A minibinder against bacterial RNA 3'-terminal phosphate cyclase

The starting design is a 92-residue minibinder that lays two helices and the loop between them against a bacterial RNA 3'-terminal phosphate cyclase.

Target sequence: MRKDLIELDGSEGGGQILRSALSLSMTSGQPLRIRNIRGRRSRPGLLRQHLTAVRAAAEICAAEVEGAELGSRELAFRPGAIRAGDYAFAIGSAGSCSLVLQTLLPALLAANGESRVRISGGTHNPLAPPADFLRDSWLPLLRRMGAEAVSYTHL

Starting binder sequence: RLKGLIRNLFAFFFGGRFFFDDDDDDDDDDDEAVLKADALQFLHLAYQIYRPELPPGGILGRFFRRIKEAESYEEIFEILEEAFEEILEEIQ

Backbone model:
């Protein structure tokens, strides 16, 4: 039996709800639909980095996706099982590789097995999180997610 | 295990100041309103996944009002943590 889509309203928000919702969807198995994506932004809908994140998420979990197009204001995402593996993605611009990576990391840490991810672009773009922010803020949280997952398995 | 996942995701995506839009976006809207909206939708999603039988409006409505009145990024985060802990109590 297919789960019903949970609907989100993106009209008041930005890209972080897209990224976080994709991660939760992949790790929980829950399908979702986001409407009015970035609806009050001056350039609404999916921009290139958002589209890259959606397509990357779909690839690592073989998701069924509707609305994965530049400018789309609506997206439906039905995840399958997360598959660990070696992945390469290209944004094609100096966009935020780190934000695309943010979307994928929780899912890949939850997968059975190890993964390597290469994302083309700049992590040192002035408008993207700098590398030392990633090291100082993300790595402790990622270790907690990895360490917490191991704790659940062995307890 | 699901509680740990949601808690870690919340901290990972909302536990500090992040870039909420990318450099391809012409908006100048890295403000509290965007943060509030995104965080509330994440909590809504989490609640719907783990308590689909309960109406979300009561819990989320109380916290939504408090977040609208918040005056700082730190206050928003504290309110969101409180909301998240209440949702975790409901998930049991």
């Amino acid at each position: 039996m297919r789960k019903d889509l949970i609907e989100l309203d993106g009209s008041e928000g930005g890209g972080q709800i897209l990224r976080s919702a994709l991660s939760l969807s992949m790790t929980s198995g829950q399908p979702l639909r986001i409407r009015n994506i970035r609806g009050r932004r001056s350039r609404p809908g999916l921009l290139r980095q958002h589209l890259t994140a959606v397509r990357a998420a779909a690839e690592i979990c073989a998701a069924e996706v509707e609305g994965a197009e530049l400018g789309s204001r609506e997206l439906a995402f039905r995840p399958g099982a997360i598959r660990a593996g070696d992945y390469a993605f290209a944004i094609g611009s100096a966009g935020s590789c780190s934000l695309v990576l943010q979307t994928l990391l929780p899912a890949l840490l939850a997968a059975n097995g190890e993964s390597r991810v290469r994302i083309s672009g700049g992590t040192h773009n002035p408008l993207a999180p700098p590398a030392d922010f990633l090291r100082d803020s993300w790595l402790p949280l990622l270790r907690r997610m990895g360490a917490e997952a191991v704790s659940y398995t062995h307890l | 295990r699901l509680k740990g996942l949601i808690r870690n995701l919340f901290a990972f995506f909302f536990g500090g100041r992040f870039f909420f839009d990318d450099d391809d976006d012409d908006d100048d809207d890295d403000d509290e309103a965007v943060l509030k909206a995104d965080a509330l939708q994440f909590l809504h999603l989490a609640y719907q996944i783990y308590r689909p039988e309960l109406p979300p409006g009561g819990i989320l409505g109380r916290f939504f009002r408090r977040i609208k009145e918040a005056e700082s990024y730190e206050e928003i985060f504290e309110i969101l943590e409180e909301a998240f802990e209440e949702i975790l109590e409901e998930i049991q």

All structures and binding effects described here are computed, and no design has been made or measured.

On the binder's first helix, Leu9, Phe12 and Phe13 cover a largely nonpolar target surface that includes Leu24, Pro106 and Trp138. The connecting loop forms salt bridges to target Arg38. On the second helix, binder Asp38 hydrogen-bonds to the backbone of target Gly14 and Ile17, while binder Phe42, Leu45 and Ile49 gather around target Leu24. Each variant adds binder mutations to the working design, the best so far, and is compared with it.

Q41Y+Q48Y ranks far worse, and no reliable pose is predicted. In the working design, binder Gln41 hydrogen-bonds to the backbone of target Asp9 and lies against target Ile17, while binder Gln48 touches target Ile6. The bulkier rings may fit poorly here, though their effects cannot be separated.

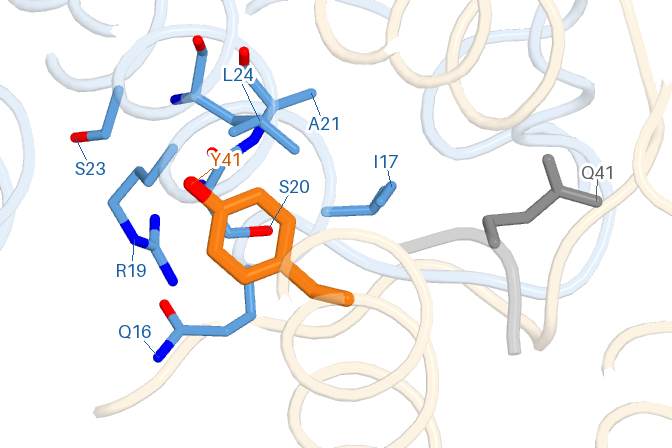
Q41Y near target Ile17 and Ser20, with the variant overlaid on the earlier pose; in close-ups the old side chain is gray, the new one orange and target residues blue. Only one of the repeated predictions is pictured each time, with dashes for its possible hydrogen bonds; the description keeps to bonds found in a majority of the models.

With F13R+F19L+D22P, predicted affinity is far lower and the placement is uncertain. Binder Phe13 normally sits against target Arg19, Ser20, Ser23 and Gln102, where another positive charge could be unwelcome. Proline also lacks the side chain with which binder Asp22 hydrogen-bonds to target Gln49.

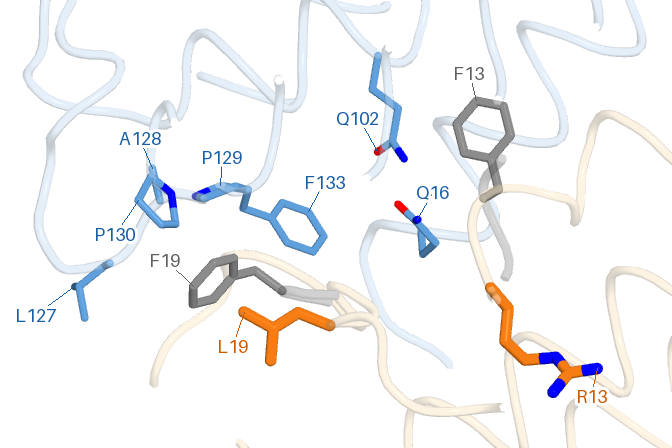
F13R and F19L, overlaid on the earlier pose, with target Gln16, Gln102 and Phe133.

D25M+F42L is far inferior by the score and yields no dependable complex. Methionine cannot reproduce the salt bridge from binder Asp25 to target Arg38, and leucine offers less surface than binder Phe42 to target Ser20 and Leu24. Either change could be responsible.

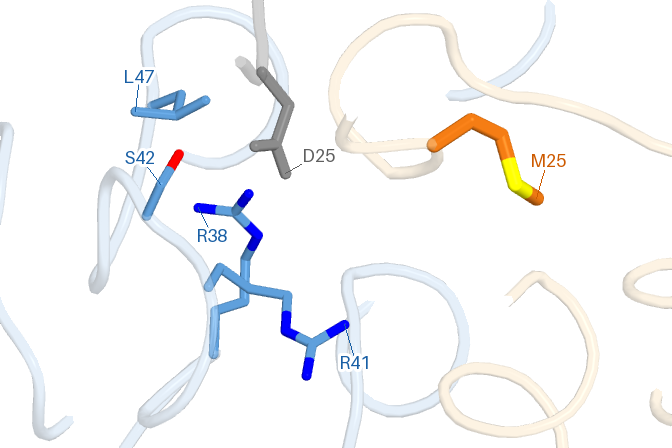
D25M, overlaid on the earlier pose, with target Arg38, Arg41 and Leu47.

N8Q+F18I+Q41G ranks worse. Binder Gln8 still touches target Met145 but loses the hydrogen bond that asparagine makes to target Arg144. Binder Gly41 gives up the bond to target Asp9 and most contact with target Ile17, and binder Ile18 has no lasting partner. These losses appear to outweigh gains elsewhere, including a hydrogen bond from binder Asp22 to target His50.

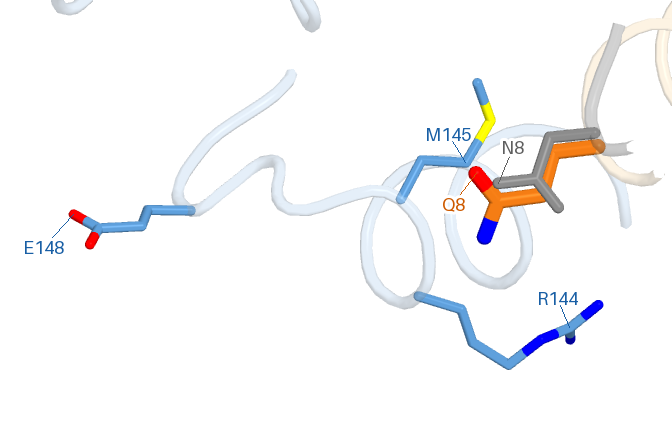
N8Q beside target Arg144 and Met145.

Predicted affinity is much lower for D22T+D38T+I49H, which has no trustworthy pose. The mutations disturb three sites at once: binder Asp22 at target Gln49, binder Asp38 at the target's glycine-rich loop, and binder Ile49 on target Leu24. A carboxylate suits exposed backbone amides, and threonine may be a poor substitute at position 38.

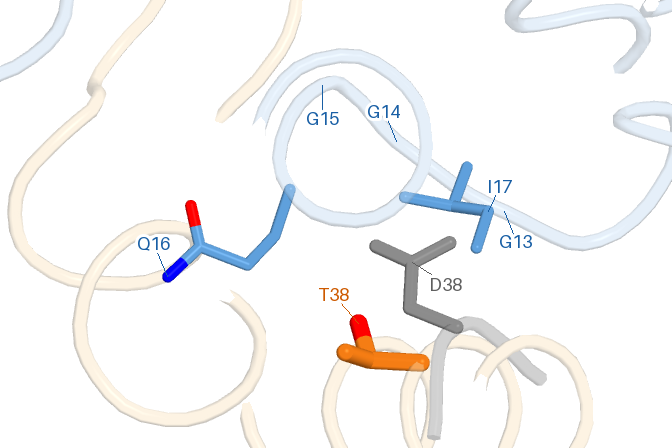
D38T, overlaid on the earlier pose, with target Gly13 through Ile17.

F14S+F42W also ranks far worse, without a reliable docking. Serine removes the binder ring that lies on target Gln16 and Ser20, while tryptophan enlarges the one on target Ser20 and Leu24. Lost packing and crowding are both plausible causes.

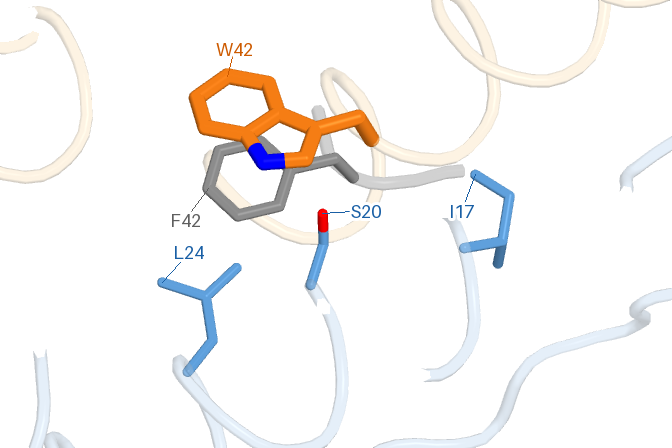
F42W with target Ile17, Ser20 and Leu24.

By the score, F13E+D27L is far inferior, and its binding mode is unresolved. Binder Asp27 only grazes target Arg41 and Ser42, so suspicion falls more on position 13, where a charge would enter a well-covered site and be costly to strip of water.

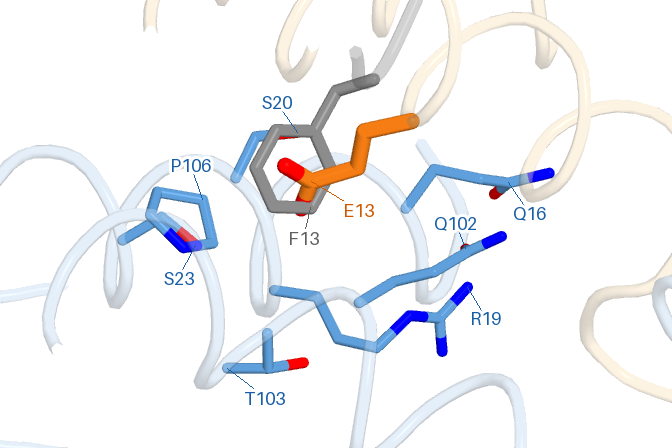
F13E with target Arg19, Ser20, Ser23 and Gln102.

G4N+F13Q ranks about level with the working design and is not kept. Binder Gln13 hydrogen-bonds to target Gln16, Ser20 and Ser23 and to the backbone of target Gln102, while binder Asn4 just brushes target Met145. A neutral polar side chain can apparently trade some of the ring's packing for hydrogen bonds.

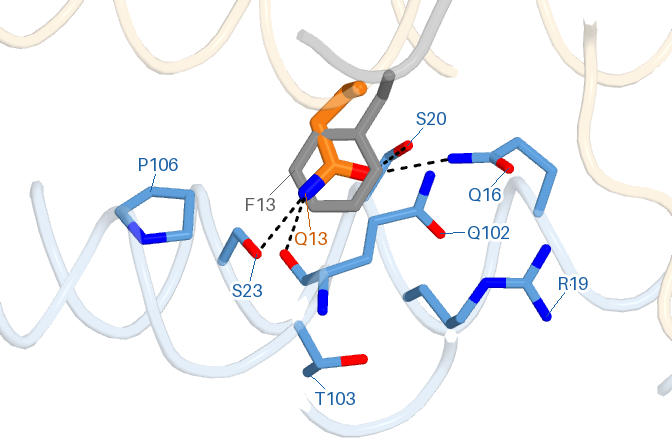
F13Q among target Gln16, Ser20, Ser23 and Gln102.

For R1M+D29T+H44L, predicted affinity is far lower and no convincing pose emerges. Binder Arg1 and Asp29 have no persistent target partners, and binder His44 only skims target Glu7 and Leu8. The contacts do not explain this result.

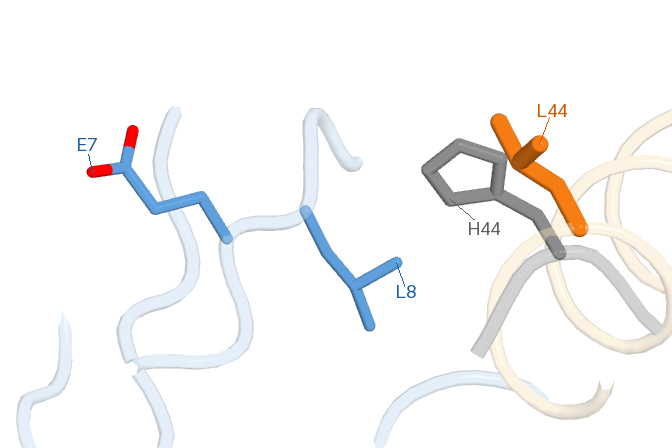
H44L beside target Glu7 and Leu8.

G16S+D21V ranks better and becomes the working design. Binder Ser16 meets target Phe133, where glycine had no steady contact. Binder Val21 gives up the salt bridge to target Arg38 and lightly touches target Arg19, Leu99 and Leu127. Binder Phe19 gains a backbone hydrogen bond to target Gln16 and contact with target Trp138, although binder Phe14 loses most of its packing. The benefit may come from a reseated loop, but neither mutation is tested alone.

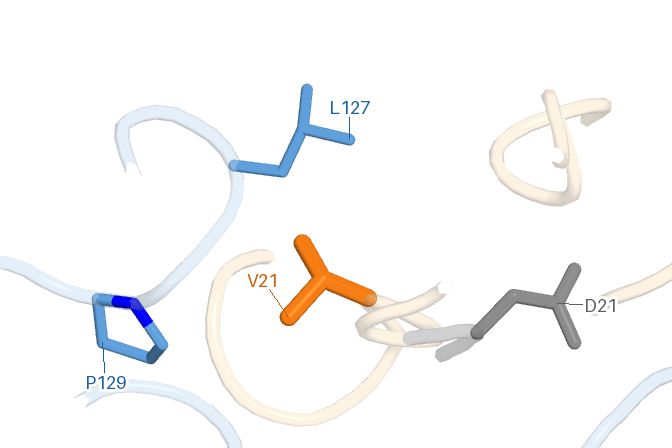
D21V near target Leu127 and Pro129, with the old binder overlaid on the new pose.

L9I+A33I is far inferior by the score. Binder Ile9 keeps contact with target Pro106 but no longer reaches target Leu24, perhaps because it branches closer to the backbone than leucine. Binder Ile33 loses alanine's faint contact with target Glu12. The binder loop also loses a hydrogen bond to target Gln16 and a salt bridge to target Arg19.

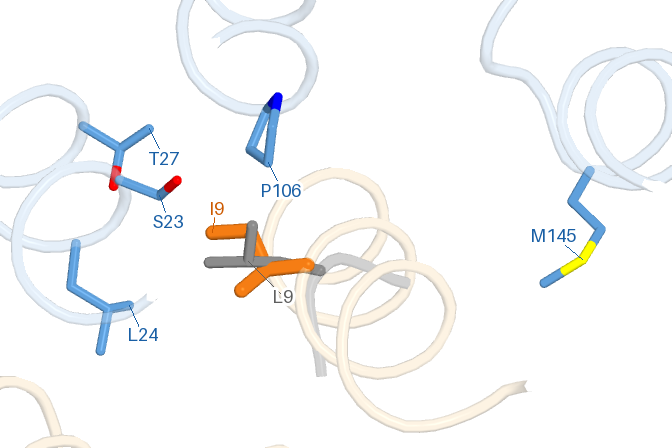
L9I with target Leu24, Thr27 and Pro106.

D29E+L45F leaves predicted affinity essentially unchanged and is not adopted. Binder Phe45 keeps leucine's contacts with target Ile6, Leu8, Ala21 and Leu24 and extends to target Ser25, Gln30 and Leu32. Binder Glu29 grazes target Arg41, and binder Phe19 loses its bond to target Gln16. There seems to be room for a ring at position 45, with no net gain in this pairing.

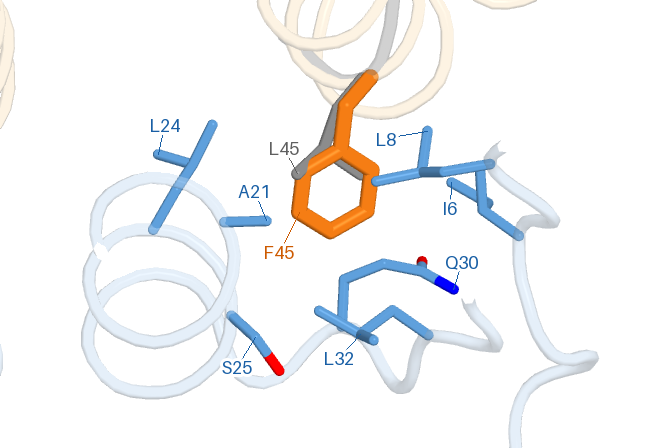
L45F among target Ile6, Leu8, Leu24 and Leu32.

F14M+F18W ranks worse. Binder Phe18 rests on target Pro130 and Phe133 in the working design, whereas tryptophan makes no steady contact, suggesting that the larger ring does not settle there. Binder Met14 loses a marginal contact with target Ser20, and neighboring Phe13 loses its backbone bond to target Gln16.

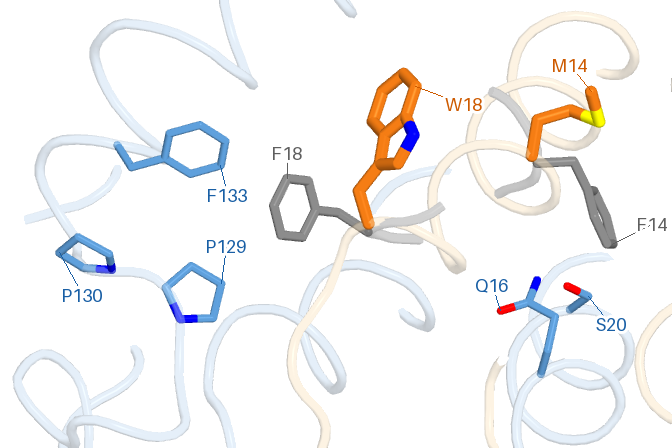
F18W and F14M with target Ser20, Pro130 and Phe133.

A33L+Q41H+L45I has far lower predicted affinity and cannot be placed reliably. Histidine replaces the binder glutamine that bonds to target Asp9, and isoleucine reshapes the side chain seated among target Ile6, Leu8, Ala21 and Leu24. Binder position 33 is peripheral, but none of the mutations can be singled out.

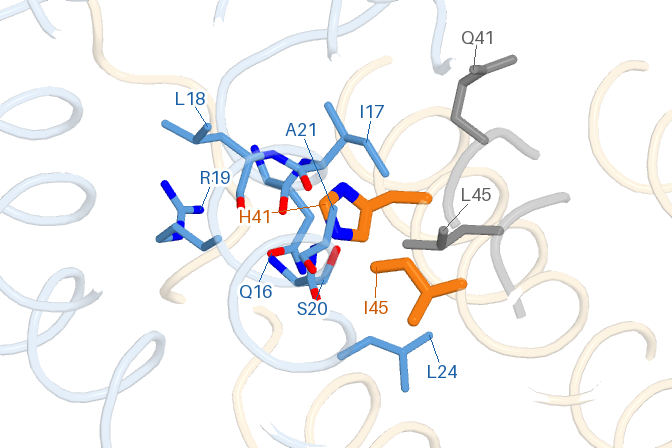
L45I and Q41H, overlaid on the earlier pose, with target Ile17, Ala21 and Leu24.

F19L+D38N is inferior by the score. Binder Leu19 retains its contacts with target Gln16 and Trp138 but exchanges target Phe133 for Gln102. Binder Asn38 still bonds to the backbone of target Gly14 and touches target Gln16 in place of Gly13. With those hydrogen bonds intact, the cost may lie in the lost aromatic contact or the lost charge.

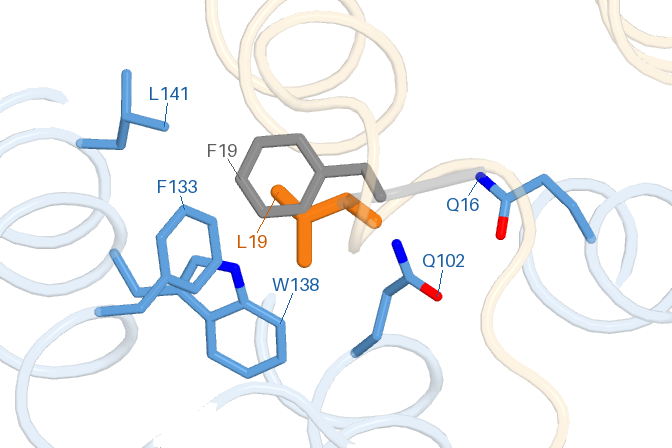
F19L with target Gln102, Phe133 and Trp138.

Predicted affinity is higher with G4R+Q48K, and both mutations are carried forward. Binder Arg4 only brushes target Arg144, and binder Lys48 lies on target Ile6 as glutamine did, so the contacts offer little explanation. Replacing glycine may steady the first helix, although the earlier variant containing Asn4 brought no gain.

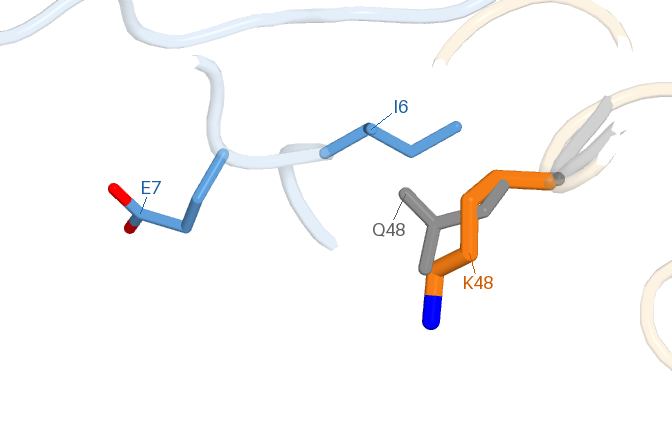
Q48K beside target Ile6 and Glu7.

R1S+F12L+F13H ranks better and is kept. Binder His13 preserves the backbone bond to target Gln16 and most of the ring's packing, while adding hydrogen bonds to target Ser23 and the backbone of target Gln102. Binder Leu12 stays on target Gln102, Pro106 and Met145, and gains Leu141 while losing Leu105, Trp138 and Leu142. Binder Ser1 has no steady contact. Histidine's mix of flat shape and polarity plausibly helps, but the gain belongs to the three mutations together.

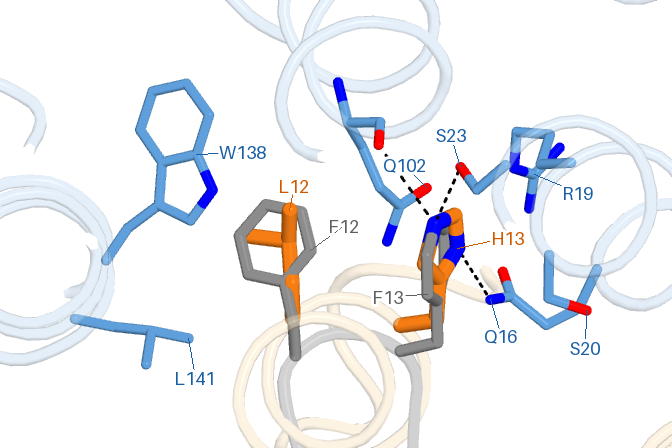
F13H and F12L with target Ser23, Gln102, Trp138 and Leu141.

The resulting design, R1S+G4R+F12L+F13H+G16S+D21V+Q48K, is the best overall. It ranks far better than the start and has a confidently predicted interface.

Final binder sequence: SLKRLIRNLFALHFGSRFFFVDDDDDDDDDDEAVLKADALQFLHLAYKIYRPELPPGGILGRFFRRIKEAESYEEIFEILEEAFEEILEEIQ

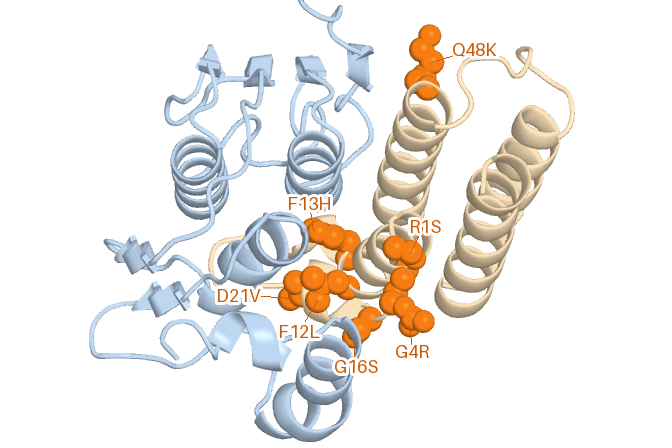
The final complex, with the target pale blue, the binder pale orange and side chains that differ from the start as orange spheres.

The predictions favor a binder that covers this target's nonpolar patches and supplies hydrogen bonds between them, though every preference is inferred from combined mutations. On the first helix, they favor leucine at binder positions 9 and 12, against target Leu24, Pro106 and Met145. Position 13 suits an uncharged side chain that can bond to target Ser23 and Gln102, with histidine in the best design and glutamine tolerated. In the loop, binder Ser16, Phe18 and Phe19 gather on target Phe133, and the salt bridge from position 21 appears dispensable.

On the second helix, the predictions favor keeping binder Asp38 at the backbone of target Gly14 and binder Gln41 at that of target Asp9. Binder Phe42, Ile49 and a leucine or phenylalanine at position 45 supply the nonpolar cover around target Leu24. The changes to avoid, judging by the company they keep in poorly ranked variants, are a charge at binder position 13, isoleucine at 9 or 45, and replacement of Phe14, Phe18, Phe19, Asp38, Gln41 or Phe42.